Interviewer: The target is thiamine-phosphate synthase from the Terrabacteria group: MRDRQTLRDKMGVYFVIGTQDCGFSREKTVEIVREALAGGVGTLQLRDKGSKLTSEERCELGRQLQELCREHQTLFFVNDDVDLAVRLQADGIHVGQDDMHLAEVRAMVGEAMYIGISAGTVEEAIAAKNGGADCIGVGAMFATSSKADAGEPIGPAGLREIREAVGAELPIVGIGGITLENAKQVCQAGADGVAVISAISRAESPKQAAEDLLRIVRSI

The starting minibinder is: LLEVFRFMRDAMREYVREGKIPRRFEDPIDELFEEFYELAEENEGDEEKFARILKLNLRFVRALFRAGGNEEEILREFRERLRRLR

The predicted pose of the binder on its target:
Amino acid sequence: MRDRQTLRDKMGVYFVIGTQDCGFSREKTVEIVREALAGGVGTLQLRDKGSKLTSEERCELGRQLQELCREHQTLFFVNDDVDLAVRLQADGIHVGQDDMHLAEVRAMVGEAMYIGISAGTVEEAIAAKNGGADCIGVGAMFATSSKADAGEPIGPAGLREIREAVGAELPIVGIGGITLENAKQVCQAGADGVAVISAISRAESPKQAAEDLLRIVRSI
Amino acid sequence: LLEVFRFMRDAMREYVREGKIPRRFEDPIDELFEEFYELAEENEGDEEKFARILKLNLRFVRALFRAGGNEEEILREFRERLRRLR
């Protein structure tokens, strides 16, 4: 049963991961996730893009990650792939700003699954709220020095504008370029948590990185 | 997992009742969802075939949302696709 308070309580540290973030190794992906969950990740999103996995291999990886999430009371989300989300009966699905309408996604995934959607502008965030999204991922928050991404980061000011526009009740996770050094700014701007990939997946200790991020989020 | 076919049907039922699809299609749409359910039930032990039935049903839902007046053609198409999947 969907409940925004449960979602808000579990999105403090939101870990986004796929095999492409782990050297294209299923085994390494599972081990990194196991360590991260032990560190207090509240929500895990499987985002396996550019992967060499077949559909069935991705489903099997999803089942493994989902079982780990169950052991840690972590919410399990699937990125974009409605078929996979439904087959796994994931806790949630996350979709981007494309031609897919939230009503269409809802009809396909049912009333029990959370729907999260990306929002980079006030207009997109308001549309997500009005369309019945259960949470939004707001980004990109920061640029990284190693890439020239399309689009300009919105930063804490942009997130604050979005929070003000959608109100206090819609769960928000910030995403894009978030590190231990800037996570506090994201939460101070009004996010309920931070979503990261490399801050955990490339850490010497994924468990410690998750613990450190959670401490920051809870200090606000 | 079989219950997902029921909630897709229920969601589309509401979509029709909201006036988003002409009411004359309510019964044909319900009937086709029932056919999806029955085939999925018959194949619950065959993971590969169950997944194909599910995928086709998801495509049917998406097609109905995007019909734009082509509901009759969509129903004919998906009825035939489902028959071939048997």

All structures and effects on binding here are computed, not measured. What happens with the binder changes E3L and R62K?

Designer: The model finds that design far less likely to bind. In the starting binder, E3 in helix 1 only grazes the target's Q89, while R62 in helix 3 forms a salt bridge with the target's E104. Lysine keeps the charge but has less reach, which may matter, though neither change is tested alone. The start remains the baseline.

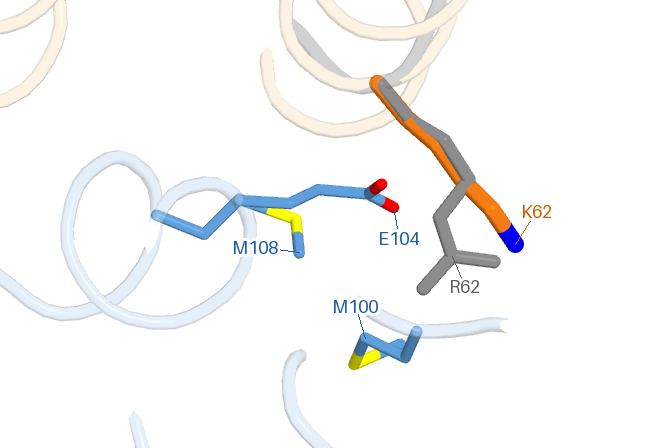
R62K overlaid on the baseline pose near target M100, E104 and M108, with the old side chain gray, the new one orange and target residues blue. Only one of the repeated predictions is pictured each time, with dashes for its possible hydrogen bonds; the text goes by what most predictions agree on, which may be fewer bonds.

Interviewer: What about L1S, K55H and R66W?

Designer: Binding is again predicted to be far less likely. Binder L1, in the opening loop, rests against target V86, R87 and Q89. In helix 3, K55 brushes target D83 and R66 pairs with target E104. Serine offers little nonpolar surface and tryptophan cannot form a salt bridge, so either could contribute.

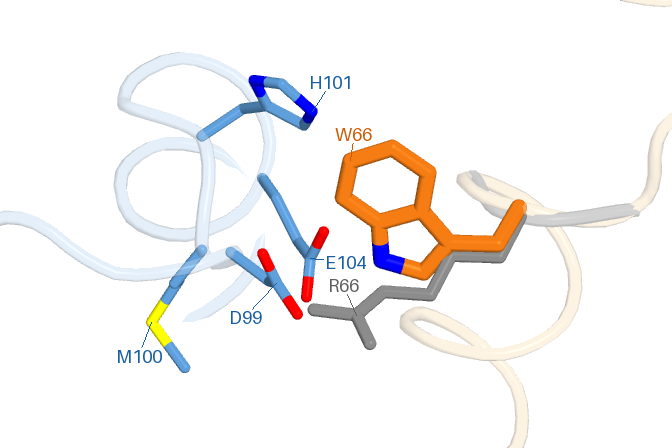
R66W overlaid on the baseline pose near target D99, M100, H101 and E104.

Interviewer: And L1K with F7I?

Designer: That pair is also much less likely to bind, by the model. Lysine puts a charge where leucine meets target V86, and isoleucine replaces the helix 1 ring that lies against target G110. No reliable placement emerges, so the new contacts are unknown.

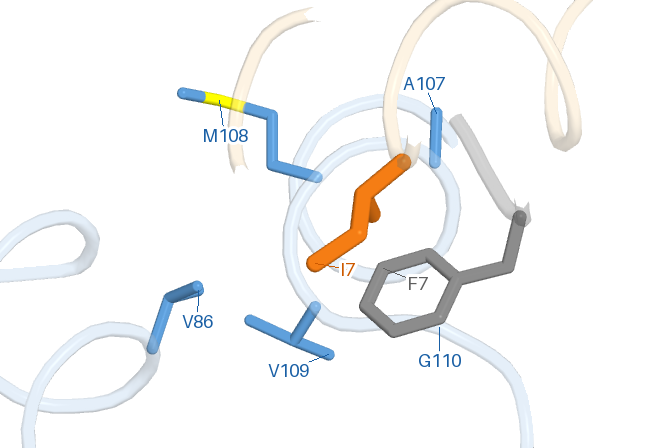
F7I with target V86, A107, M108, V109 and G110.

Interviewer: What does L1Q do alone?

Designer: It makes binding far less likely in the prediction, so position 1 matters in its own right. Glutamine is close to leucine in size but polar. I infer that this spot beside target V86, R87 and Q89 needs a hydrophobic side chain.

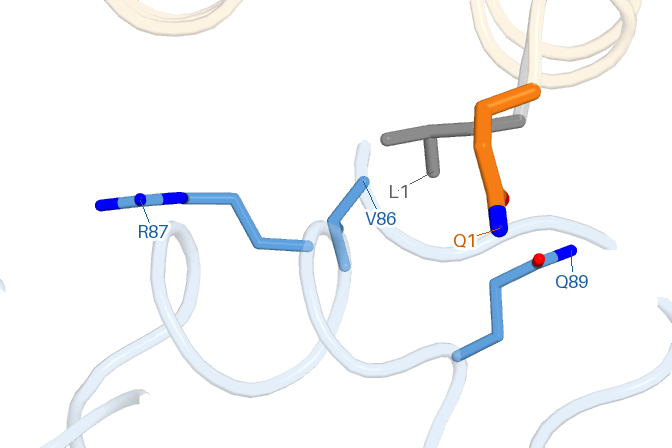
L1Q overlaid on the baseline pose near target V86, R87 and Q89.

Interviewer: How do L1N, F7S and R62L fare together?

Designer: The modelled chance of binding falls steeply. Polar side chains replace the nonpolar ones facing target V86 and G110, and leucine cannot pair with the charge of target E104. This fits the suggested preference at position 1, but the effects cannot be separated.

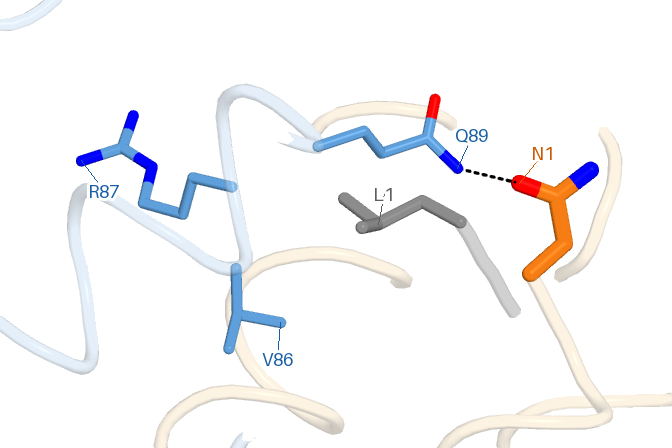
L1N with target V86, R87 and Q89.

Interviewer: What comes of A11V?

Designer: By the model, the design is far less likely to bind. Binder A11, in helix 1, sits against target A107. Valine is bulkier and less comfortable in a helix, so it may crowd a close fit, although there is no dependable complex to confirm that.

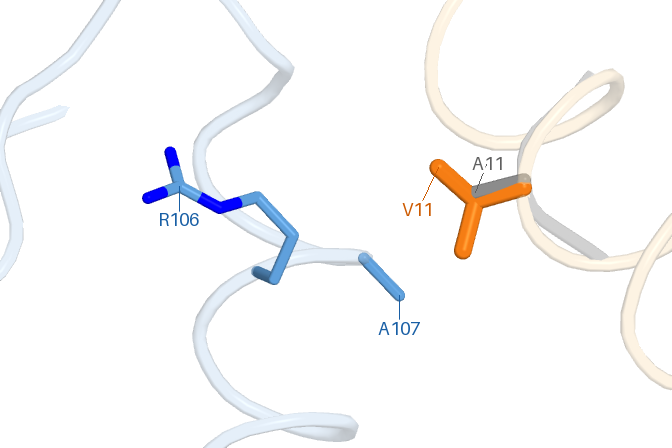
A11V overlaid on the baseline pose near target R106 and A107.

Interviewer: And F7Y?

Designer: This design is more likely to bind, the model says, and becomes the baseline. Phenylalanine lies against target G110, whereas tyrosine holds no consistent target contact. Its hydroxyl may suit a partly exposed position, but the contacts don't explain the gain.

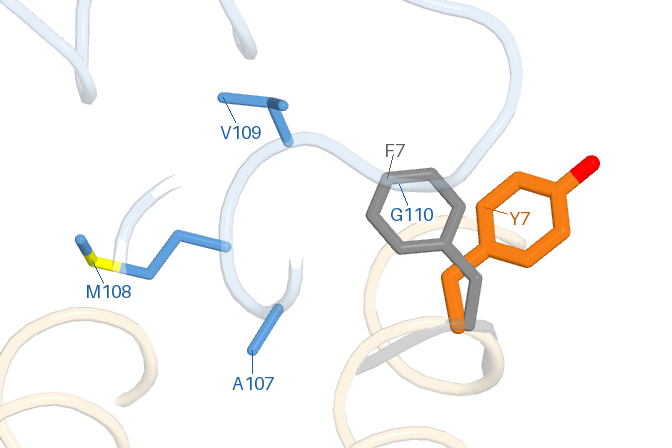
F7Y with target A107, M108, V109 and G110.

Interviewer: What happens on adding M8Q and R59D?

Designer: Predicted binding becomes far more likely, and both changes carry forward. In helix 1, Q8 keeps methionine's contact with target M108 and adds a hydrogen bond to that residue's backbone. Position 59, in helix 3, has no lasting target contact before or after. Nearby, binder R62 leaves target E104 for a salt bridge with target D83 and also leans on M108. The hydrogen bond and this rearrangement are both plausible causes, so neither change gets sole credit.

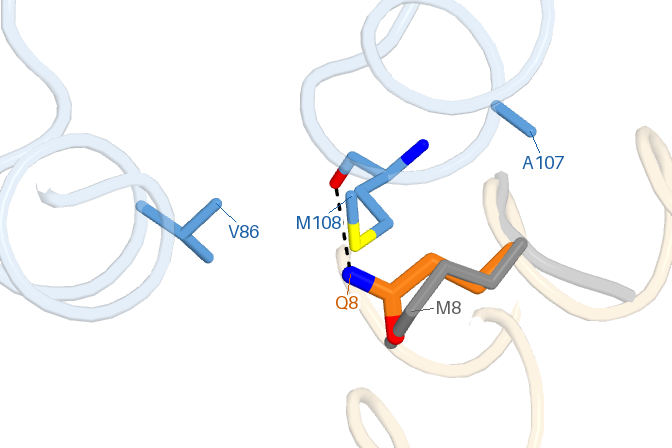
M8Q with target V86, A107 and M108.

Interviewer: How about V61I?

Designer: The model rates it more likely to bind, so it joins the baseline. Both side chains reach from helix 3 to target M108, and isoleucine's extra carbon may fill the space better. Elsewhere, binder L1 picks up contact with target V86, and binder Y7 with target A107 and E111.

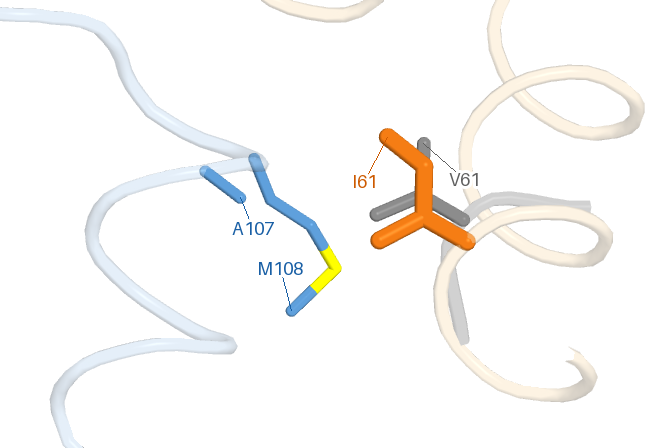
V61I with target A107 and M108.

Interviewer: What do L1M, Y7R and V16I give?

Designer: They give a design computed to be less likely to bind, and none is kept. The Y7 ring covers target A107, G110 and E111, while arginine meets target A112 instead. Binder M1 keeps target Q89 but trades V86 for R87, and binder V4 also loses V86. Position 16, in helix 1, stays off the interface. Binder K55, L58 and I61 gain contacts with target D83, V86 and A107, respectively, apparently without making up for the losses.

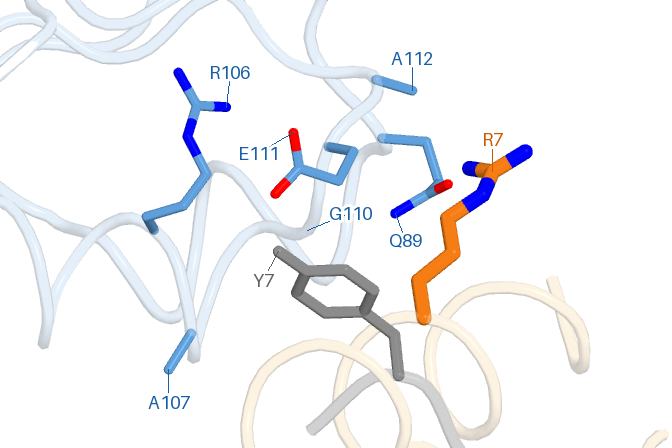
Y7R with target A107, G110, E111 and A112.

Interviewer: And L54W with F65I?

Designer: Binding is far less likely, by the model, so the baseline stays. Both positions are in helix 3, where L54 nestles against target V86 and R87, and F65 spans target A103, E104 and A107. Tryptophan may be too large for the first site, or isoleucine too small for the second. Without a trustworthy placement, I can't tell which.

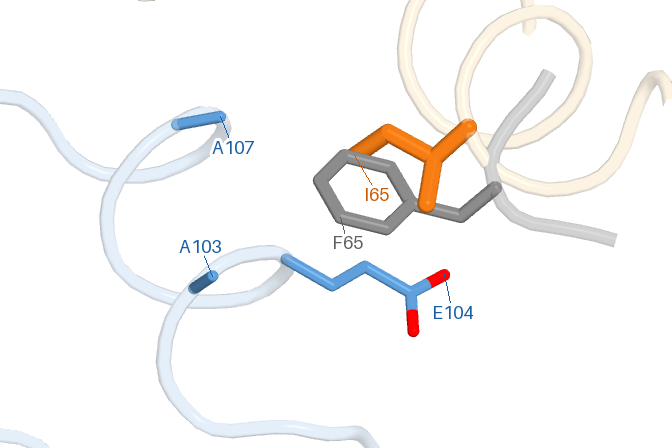
F65I with target A103, E104 and A107.

Interviewer: What about L1M, V4L and A51N?

Designer: Together they make binding more likely in the prediction, and this is the new baseline. Binder M1 keeps target Q89 but gives up V86. In helix 1, the longer L4 reaches target V109 in place of V86. In helix 3, N51 touches target R87 as alanine does. Binder Q8 stops packing against target M108 but keeps its hydrogen bond. The new hydrophobic contact may help, but no change is isolated, and L1M has now appeared in both a gain and a loss.

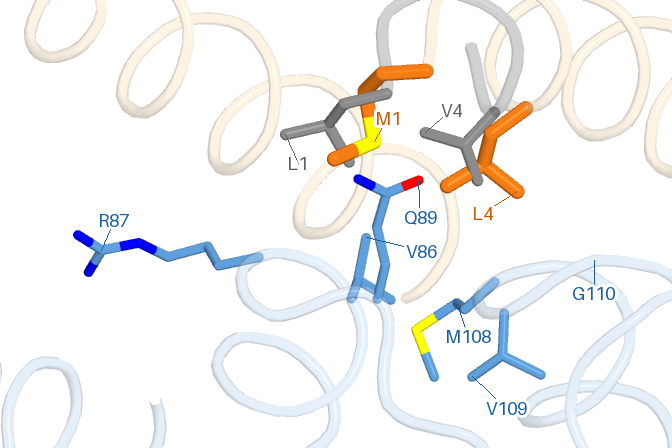
L1M and V4L with target V86, R87, Q89 and V109.

Interviewer: What does Y7E do?

Designer: The design is about as likely to bind as the baseline, by the model, so tyrosine stays. Here Y7 touches target A107, G110 and E111 and hydrogen bonds to E111. Glutamate loses A107, keeps the others and bonds to the E111 backbone, while binder K55 gains a salt bridge with target D83. These may balance, which suggests a ring is not essential in this setting.

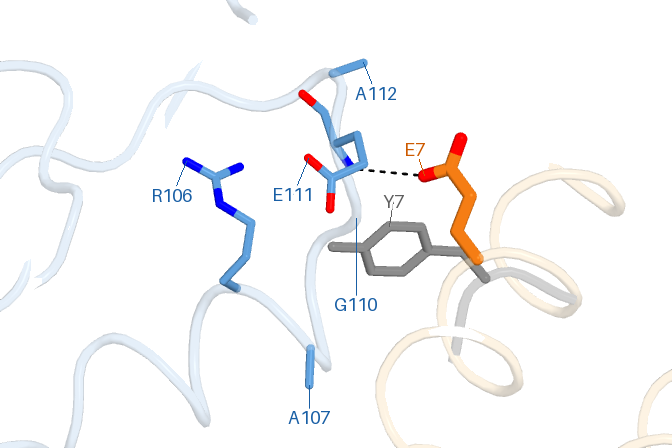
Y7E with target A107, G110 and E111.

Interviewer: How do Y7K, L54E and R62M turn out?

Designer: The model makes this design far less likely to bind, and it is dropped. The binder adopts a different pose. K7 leaves the target's A107, G110 and E111 to touch its K52 and hydrogen bond to that backbone. E54 has no stable partner, and M62 lies on target C22 and K28. Placing a charge against target V86, or losing the salt bridge to target D83, could have undermined the original site.

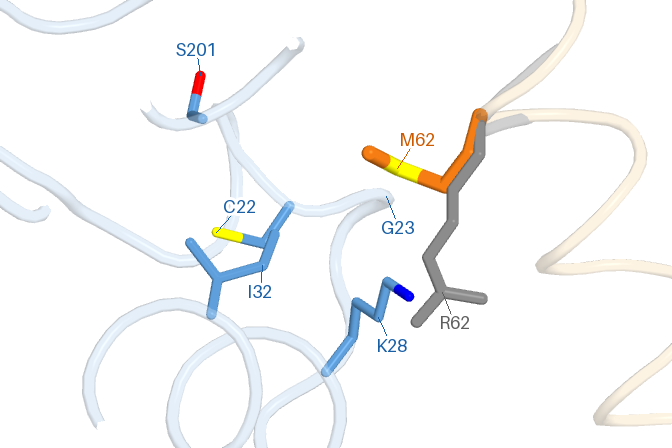
R62M near target C22, G23 and K28, with the old binder overlaid on the new pose.

Interviewer: And K55Q?

Designer: The predicted likelihood of binding is essentially unchanged, so the baseline holds. Lysine only skims target D83, whereas glutamine hydrogen bonds to it. Binder L58 gains target V86, but binder N51 and R62 lose their packing against target R87 and M108, respectively. The gains and losses seem to cancel.

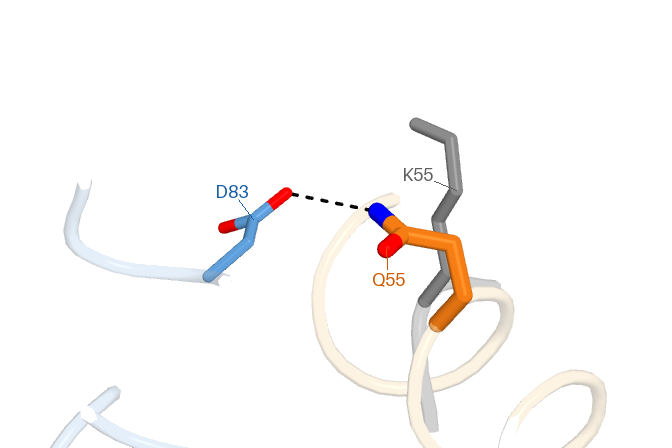
K55Q with target D83.

Interviewer: Which design is best overall?

Designer: It carries L1M, V4L, F7Y, M8Q, A51N, R59D and V61I. By the model, it is far more likely to bind than the start, and its interface is predicted with confidence. Its sequence is: MLELFRYQRDAMREYVREGKIPRRFEDPIDELFEEFYELAEENEGDEEKFNRILKLNLDFIRALFRAGGNEEEILREFRERLRRLR

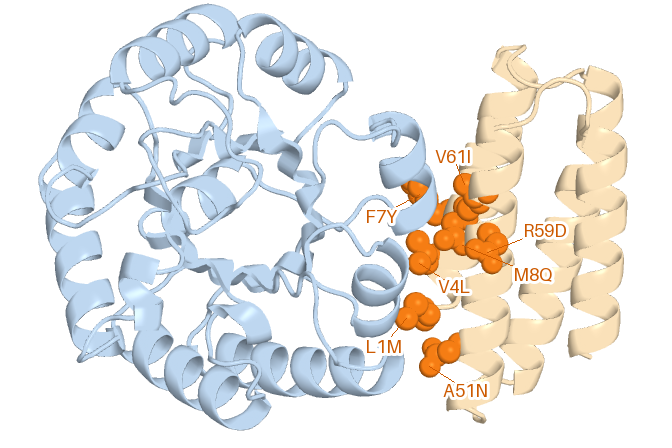
The final complex, with the target pale blue, the binder pale orange and side chains that differ from the start as orange spheres.

Interviewer: What does this target want from a binder?

Designer: The predictions favor a nonpolar face on helix 3, with binder L54 on target V86, binder L58 and I61 on target M108, and the binder's F65 ring across target A103, E104 and A107. Salt bridges surround it, joining binder E47, R62 and R66 to target R63, D83 and E104, respectively. Binder D59 is tolerated despite sitting near the like charge of D83.

From the opening loop and helix 1, they favor leucine or methionine at position 1, a hydrophobic residue at 4, a small alanine at 11, and a glutamine at 8 that bonds to the backbone of target M108. Position 7 does comparably with tyrosine or glutamate against target G110 and E111.

The clearest things to avoid are a polar residue at position 1 and added bulk at 11. The predictions also count against charge or great bulk at 54, removing the ring at 65 and replacing the arginines at 62 and 66, though that evidence comes only from combined changes.